# Molecular Recognition Between a Minibinder and a Pseudomonas Toxin 44 Domain

The target is a bacterial toxin 44 domain-containing protein from Pseudomonas.

Target sequence: MANPITPPGVSVDENMATAFHKKNVLKAGSAFMYSWFYTQVRNRGPWDYKQISKEYEAFGNFHYGAVGIAAGFSEEVLLRAAGLAQTRAGTDKPEFGRWWGDAPFGDDPVDQYWIKKGISYARFRNY

Starting minibinder sequence: MKKIEKKIKKLLKEKKKVEEKLDDEVKKKLSDDDGVIEIAEKLQGLVKKWRKLNKKIKALKKELK

A model of the two together, with the target as the first chain:
Amino acid sequence: MANPITPPGVSVDENMATAFHKKNVLKAGSAFMYSWFYTQVRNRGPWDYKQISKEYEAFGNFHYGAVGIAAGFSEEVLLRAAGLAQTRAGTDKPEFGRWWGDAPFGDDPVDQYWIKKGISYARFRNY
Amino acid sequence: MKKIEKKIKKLLKEKKKVEEKLDDEVKKKLSDDDGVIEIAEKLQGLVKKWRKLNKKIKALKKELK
């Protein structure tokens, strides 16, 4: 499995553990988890790593998928939400379809690839 | 009488209603606050209905041929 270039001082495993802890130890409700996770991963949020450098874009998508699974979100929701975010940002293209439609759900196929890799990583880590 | 074609037409009409509702819900909230995760989760029921309708239409079109 090829790993994306990781920003210095950033740990996917640590952030997965944080998300898991909020969901499963602190028993945070669904509304909190939606809002908190979105606040972290949104454009210009603390976990929007492509804002540091374009070279971290792949890592950002990987991280989103991995931490999203650890937070308790389903693969389908994570993939479709990424497509919806693309639409809201105005960076979608007709060939990507609609977030509610078929893959790649309105998202760039390369982004979807890395999100899925992050999801697989989290599942491998038993999340 | 073309029963299969009539079924497909009915399902296409229903599918279009679901698509319009999905687009309306997002467009109403496009500039609003709420995160894409919550929207995707809340509308999963409609997305599931859309996929089910697609699967039925595809199967019926295959039978027509």

All structures and outcomes here are computed predictions, with no affinity measurements behind them.

## Round 1

The starting binder is the first template. Its second helix receives three mutations: I to Q at position 39, L to I at position 43 and W to Y at position 50. The original residues rest against the target's L84, W99, and W100 with G101, respectively.

The model suggests that these mutations leave affinity far lower than before. No reliable bound structure emerges, so the cause is uncertain, although each mutation disturbs a hydrophobic contact. The template stands.

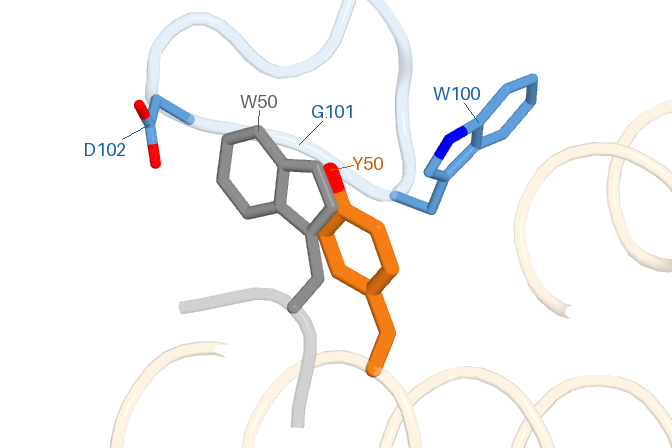
W to Y at position 50 near W100, G101 and D102, with the old side chain gray, the new one orange and target residues blue. Each close-up shows one of several predicted models, with close polar atoms joined by dashes; the text follows the consensus of the predictions, so the two can differ.

## Round 2

The mutation is V to P at position 36, near the start of the second helix, where valine touches the target's Y38, A81, L84 and A85.

The predicted effect on binding is positive, and this variant becomes the template. Proline keeps the same partners. Elsewhere, binder E41 gains a hydrogen bond to target Y34, while binder K29 loses a backbone hydrogen bond to target R88. Proline is well tolerated in a helix's first turn, and its rigid ring may steady this end while preserving nonpolar contact.

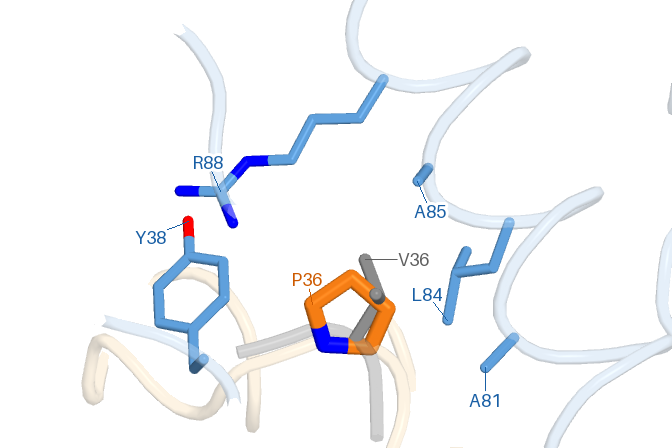
V to P at position 36, with target Y38, A81, L84, A85 and R88.

## Round 3

The mutations are D to Y at position 23, I to Y at position 37 and Q to F at position 44. The aspartate, on the first helix, forms a salt bridge with target R98. The isoleucine occupies a hydrophobic pocket lined by target residues including Y34, F37, F73 and L78, and the glutamine touches target V77.

The variant's predicted engagement with the target fades sharply, and it is set aside. The model cannot place it with confidence. Tyrosine may overfill the pocket, but the other mutations could also be responsible.

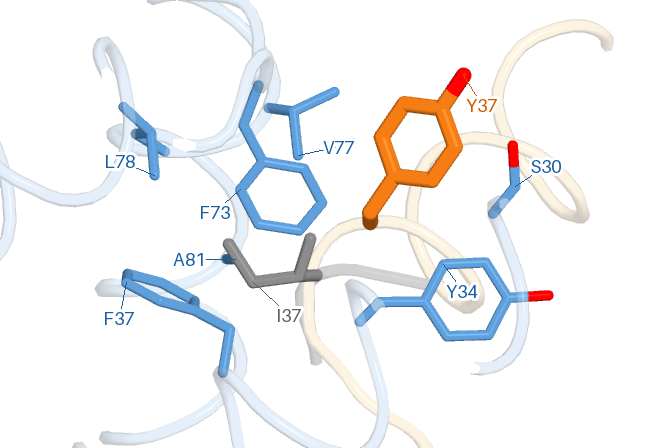
I to Y at position 37, among target residues including Y34, F37, F73 and L78.

## Round 4

Two of those sites change again: D to E at position 23, which pairs with target R98, and I to V at position 37, in the aromatic pocket.

Predicted binding improves, and both mutations enter the template. The longer glutamate keeps the salt bridge and also lies against target W100. Valine retains the target's Y34, F37, Y64, F73 and A81 but no longer reaches V77 or L78. Added contact with the tryptophan or an easier fit in the pocket could explain the gain.

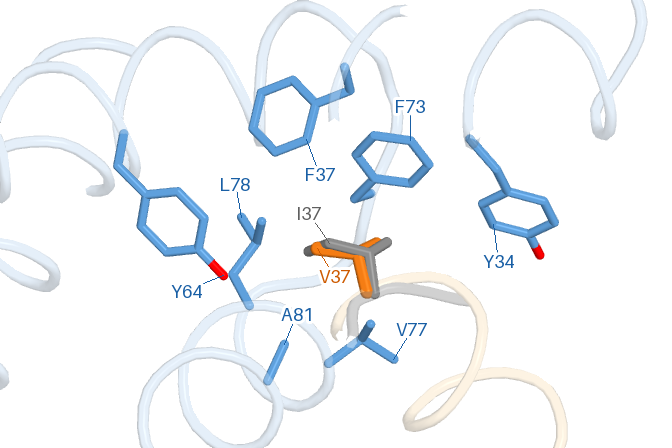
I to V at position 37, with target Y34, F37, Y64, F73 and A81.

## Round 5

The mutation is R to G at position 51, late in the second helix. The arginine forms a salt bridge with target E76 but also lies near the positively charged target R80.

The modelled interaction is essentially undisturbed, and the template keeps arginine. Glycine makes no lasting contact. Attraction and repulsion may have roughly cancelled, leaving little to lose.

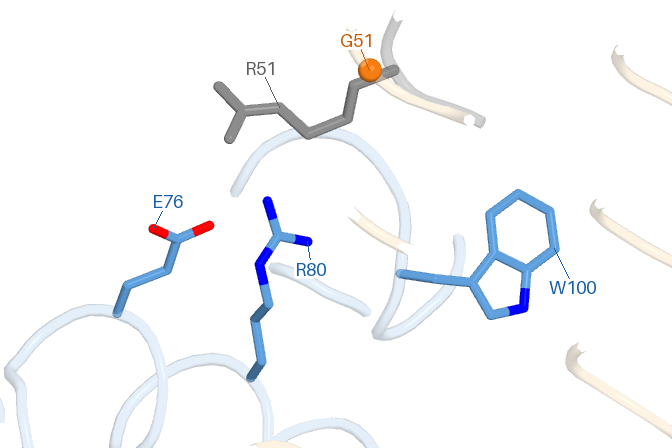
R to G at position 51, near target E76, R80 and W100.

## Round 6

The mutations are V to K at position 26 and W to Y at position 50. The valine, on the first helix, sits against target L84 and W99, while the tryptophan covers target W100 and G101.

The model suggests that the pair leaves affinity much lower, so neither is retained. Lysine touches target T87 instead of the hydrophobic patch, tyrosine reaches only W100, and binder E19 loses W100. Binder D34 gains a backbone hydrogen bond to target R88, but this apparently cannot offset the lost nonpolar packing.

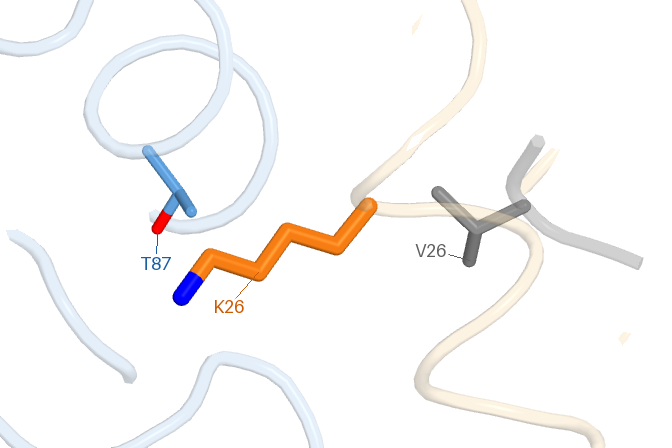
V to K at position 26 beside target T87, with the old binder laid onto the new pose.

## Round 7

This round makes E to V at position 19, E to I at position 38 and V to L at position 47. The glutamates touch target W100 and Y34, respectively, and the valine meets target R80, W99 and W100.

The computed effect on binding is strongly negative, and the template stays. Every new residue keeps its predecessor's partners, so the contacts do not explain the loss. Greater hydrophobicity alone is evidently no guarantee of a better fit.

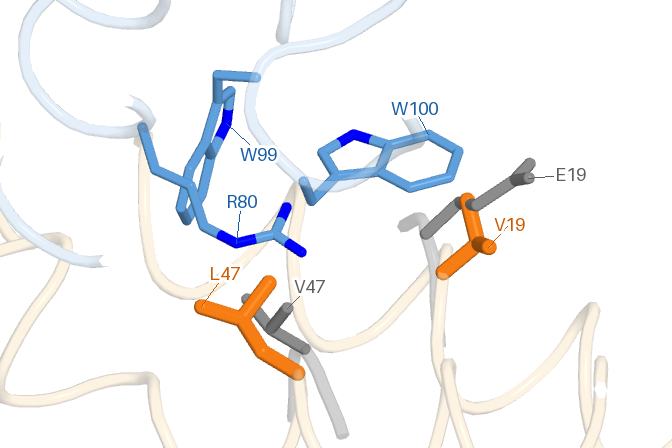
V to L at position 47 and E to V at position 19, around target R80, W99 and W100.

## Round 8

The mutations are E to D at position 23, P to I at position 36 and E to Q at position 38. The template residues contact the target's R98 and W100; Y38, A81 and A85; and Y34, respectively.

Predicted engagement falls steeply, and the variant is dropped. Aspartate keeps its partners and adds a hydrogen bond to W100, while glutamine still touches Y34. Isoleucine leaves Y38 and meets target L84 and R88. Binder E25 gains a salt bridge to R88, but binder V26 loses target W99. Removing proline may shift how the helices sit, though its share is not isolated.

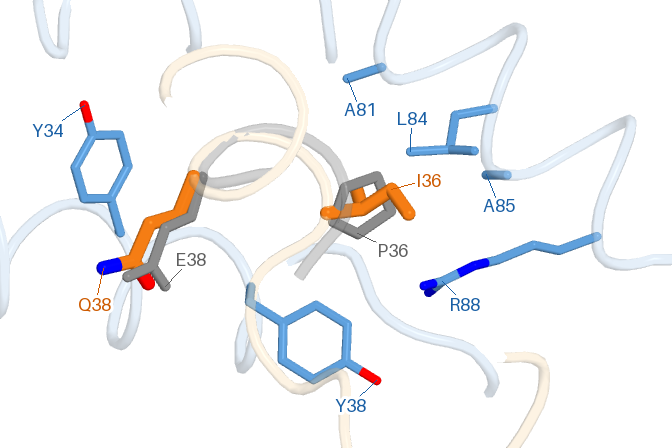
P to I at position 36 and E to Q at position 38, with target Y34, Y38, L84 and R88.

## Round 9

The mutations are E to K at position 23, D to N at position 34 and L to M at position 43. The glutamate contacts target R98 and W100, the aspartate in the connecting loop grazes target Y38 and R88, and the leucine leans on target W99.

Predicted binding is largely unaffected, and the template remains. Lysine gives up the salt bridge but stays against W100, which binder E19 ceases to touch. Asparagine has no stable partner, and methionine preserves the W99 contact. The salt bridge therefore seems dispensable.

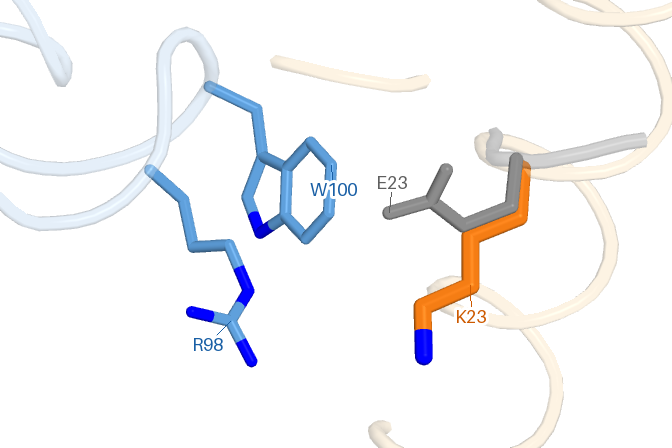
E to K at position 23, beside target R98 and W100.

## Round 10

The mutations are E to D at position 19, D to H at position 34 and E to K at position 41. The first site touches target W100, the second brushes target Y38 and R88, and the third lies along target Y34 and V77.

The computed interaction holds about steady, and nothing is carried forward. Aspartate adds a hydrogen bond to W100, histidine skims R88, and lysine keeps both partners. The tolerated charge reversal suggests that position 41 does not depend on being acidic.

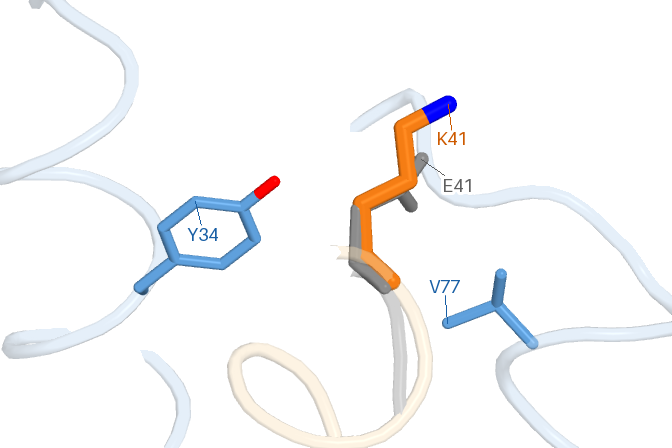
E to K at position 41, with target Y34 and V77.

## Round 11

The mutations are L to Q at position 30, V to K at position 47 and W to M at position 50. Leucine rests on target R88, valine on target R80, W99 and W100, and tryptophan on target W100 and G101.

The model puts affinity far below that of the template, which is kept. Glutamine and methionine make no persistent contact, while lysine loses W99 and brings positive charge near R80. Binder E25 picks up R88 and W99, but binder E19 and V26 lose their tryptophan contacts. Poorer coverage of the target's tryptophan loop is a plausible cause.

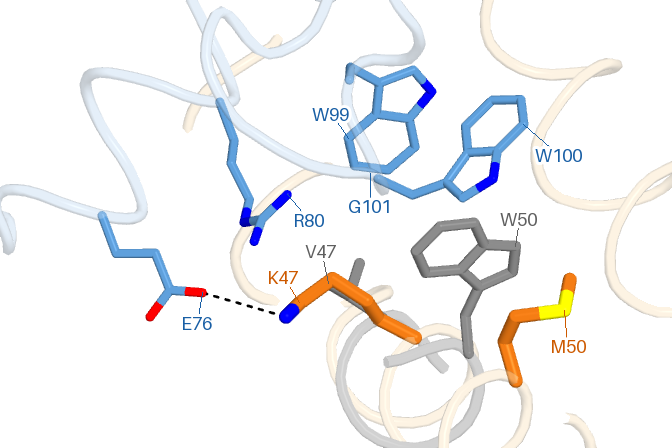
V to K at position 47 and W to M at position 50, near target R80, W99, W100 and G101.

## Round 12

The mutations are P to K at position 36, I to N at position 39 and E to D at position 41. Proline contacts the target's Y38, A81 and A85, isoleucine its L84, and glutamate its Y34 and V77.

The predicted effect on binding is negative, so the template is unchanged. The binder adopts a different pose, with lysine forming a salt bridge to target E14, asparagine just brushing that residue, and aspartate pairing with target R125. Polar replacements probably suit the original hydrophobic site poorly.

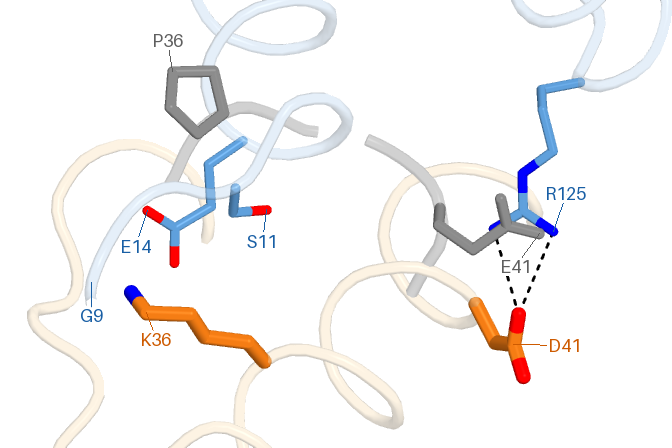
P to K at position 36 and E to D at position 41, with target E14 and R125 and the old binder laid onto the new pose.

## Round 13

The mutations are P to F at position 36, E to L at position 41 and V to Y at position 47. These sites face the target's Y38, A81 and A85; Y34 and V77; and R80, W99 and W100, respectively.

Modelled engagement weakens greatly, and the variant is discarded. No dependable pose is found. Aromatic rings may be too large for the places that proline and valine occupy.

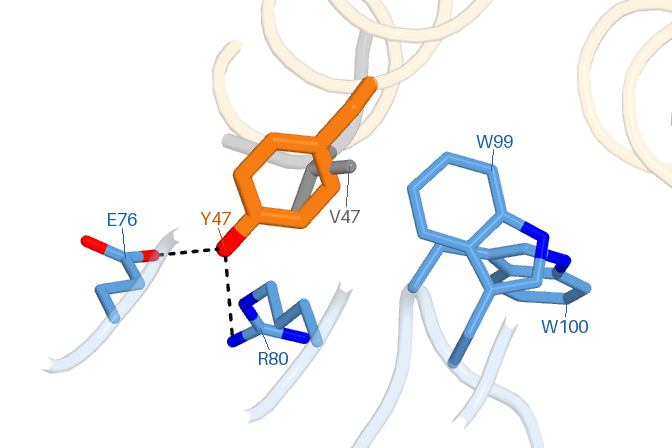
V to Y at position 47, near target E76, R80, W99 and W100.

## Round 14

The mutations are K to M at position 3, D to G at position 33 and A to V at position 40. The lysine has no regular target partner, the loop aspartate grazes target Y38, and the alanine, on the second helix, touches only target A81.

Predicted binding improves, and all three join the template. Methionine and glycine add no contacts, whereas valine reaches the target's V77, R80 and W99 as well as A81. Binder V47 loses R80. Filling spare room at position 40 is the likeliest explanation, although no variant tests it alone.

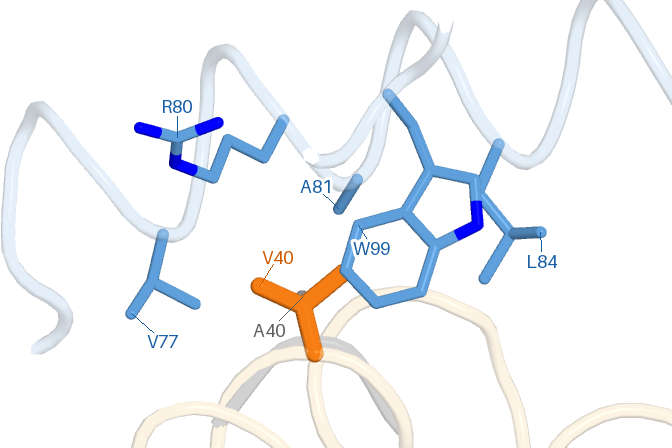
A to V at position 40, with target V77, R80, A81 and W99.

## Round 15

The mutations are V to W at position 40, which nestles among target V77, R80, A81 and W99, and E to I at position 41, which touches target Y34.

The predicted interaction is severely undermined, and the template stands. The model settles on no credible complex. A space that accommodates valine may be too small for tryptophan, though isoleucine could contribute.

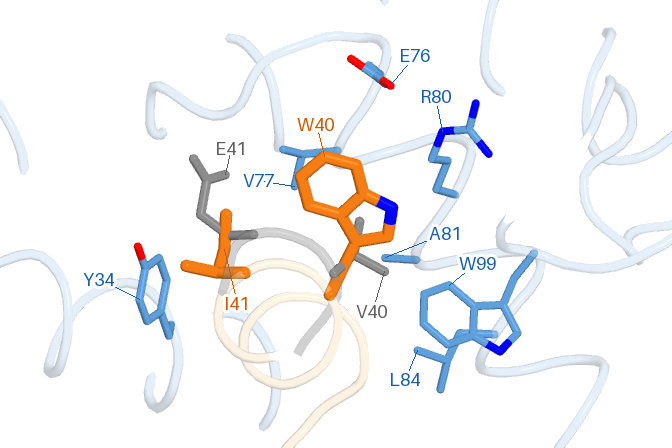
V to W at position 40 and E to I at position 41, with target Y34, V77, R80, A81 and W99.

## Round 16

The mutations are E to M at position 23, which contacts target R98 and W100, and E to Y at position 41, which contacts target Y34.

The model suggests that the pair leaves affinity about where it was, and neither is adopted. Methionine keeps W100 without the salt bridge. Tyrosine extends to target F73 and V77 and hydrogen-bonds to the backbone of target S74. These gains may be unimportant, or may balance the lost bridge.

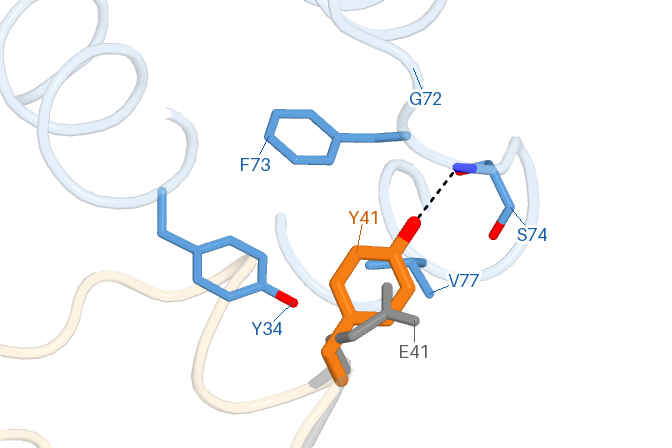
E to Y at position 41, with target Y34, F73, S74 and V77.

## What the predictions favor

The best design comes from round 14 and is predicted to bind far better than the start, with a confidently modelled interface. It carries M3, E23, G33, P36, V37 and V40.

Final sequence: MKMIEKKIKKLLKEKKKVEEKLEDEVKKKLSDGDGPVEIVEKLQGLVKKWRKLNKKIKALKKELK

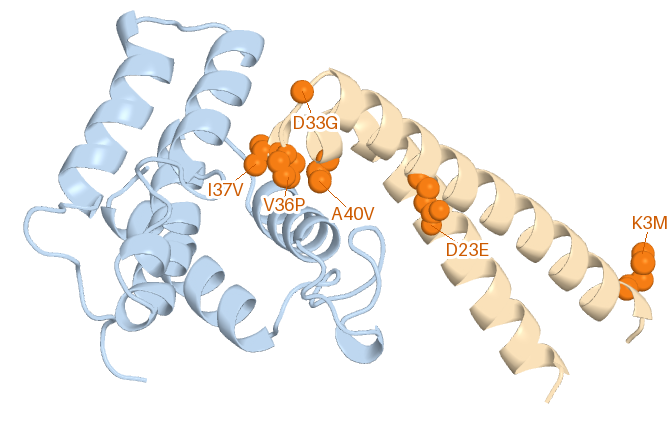
The final complex, with the target pale blue, the binder pale orange and side chains that differ from the start as orange spheres.

The predictions favor compact nonpolar residues early in the binder's second helix: proline at 36 against target Y38 and A85, valine at 37 in the pocket of target Y34, F37 and F73, and valine at 40 between target V77 and W99. Binder I39 covers target L84.

The target's W99 and W100 appear to need hydrophobic cover from both helices, supplied by binder L22, V26, L43, V47 and W50. Every variant replacing V26, V47 or W50 fares far worse in the model, although always alongside other mutations. Binder positions 23, 34, 41 and 51 are more permissive, and individual salt bridges seem to matter little.

The changes to avoid, on these predictions, are large aromatics at positions 36, 37, 40 and 47, polar or charged residues at 26, 36, 39 and 47, and anything smaller than tryptophan at 50.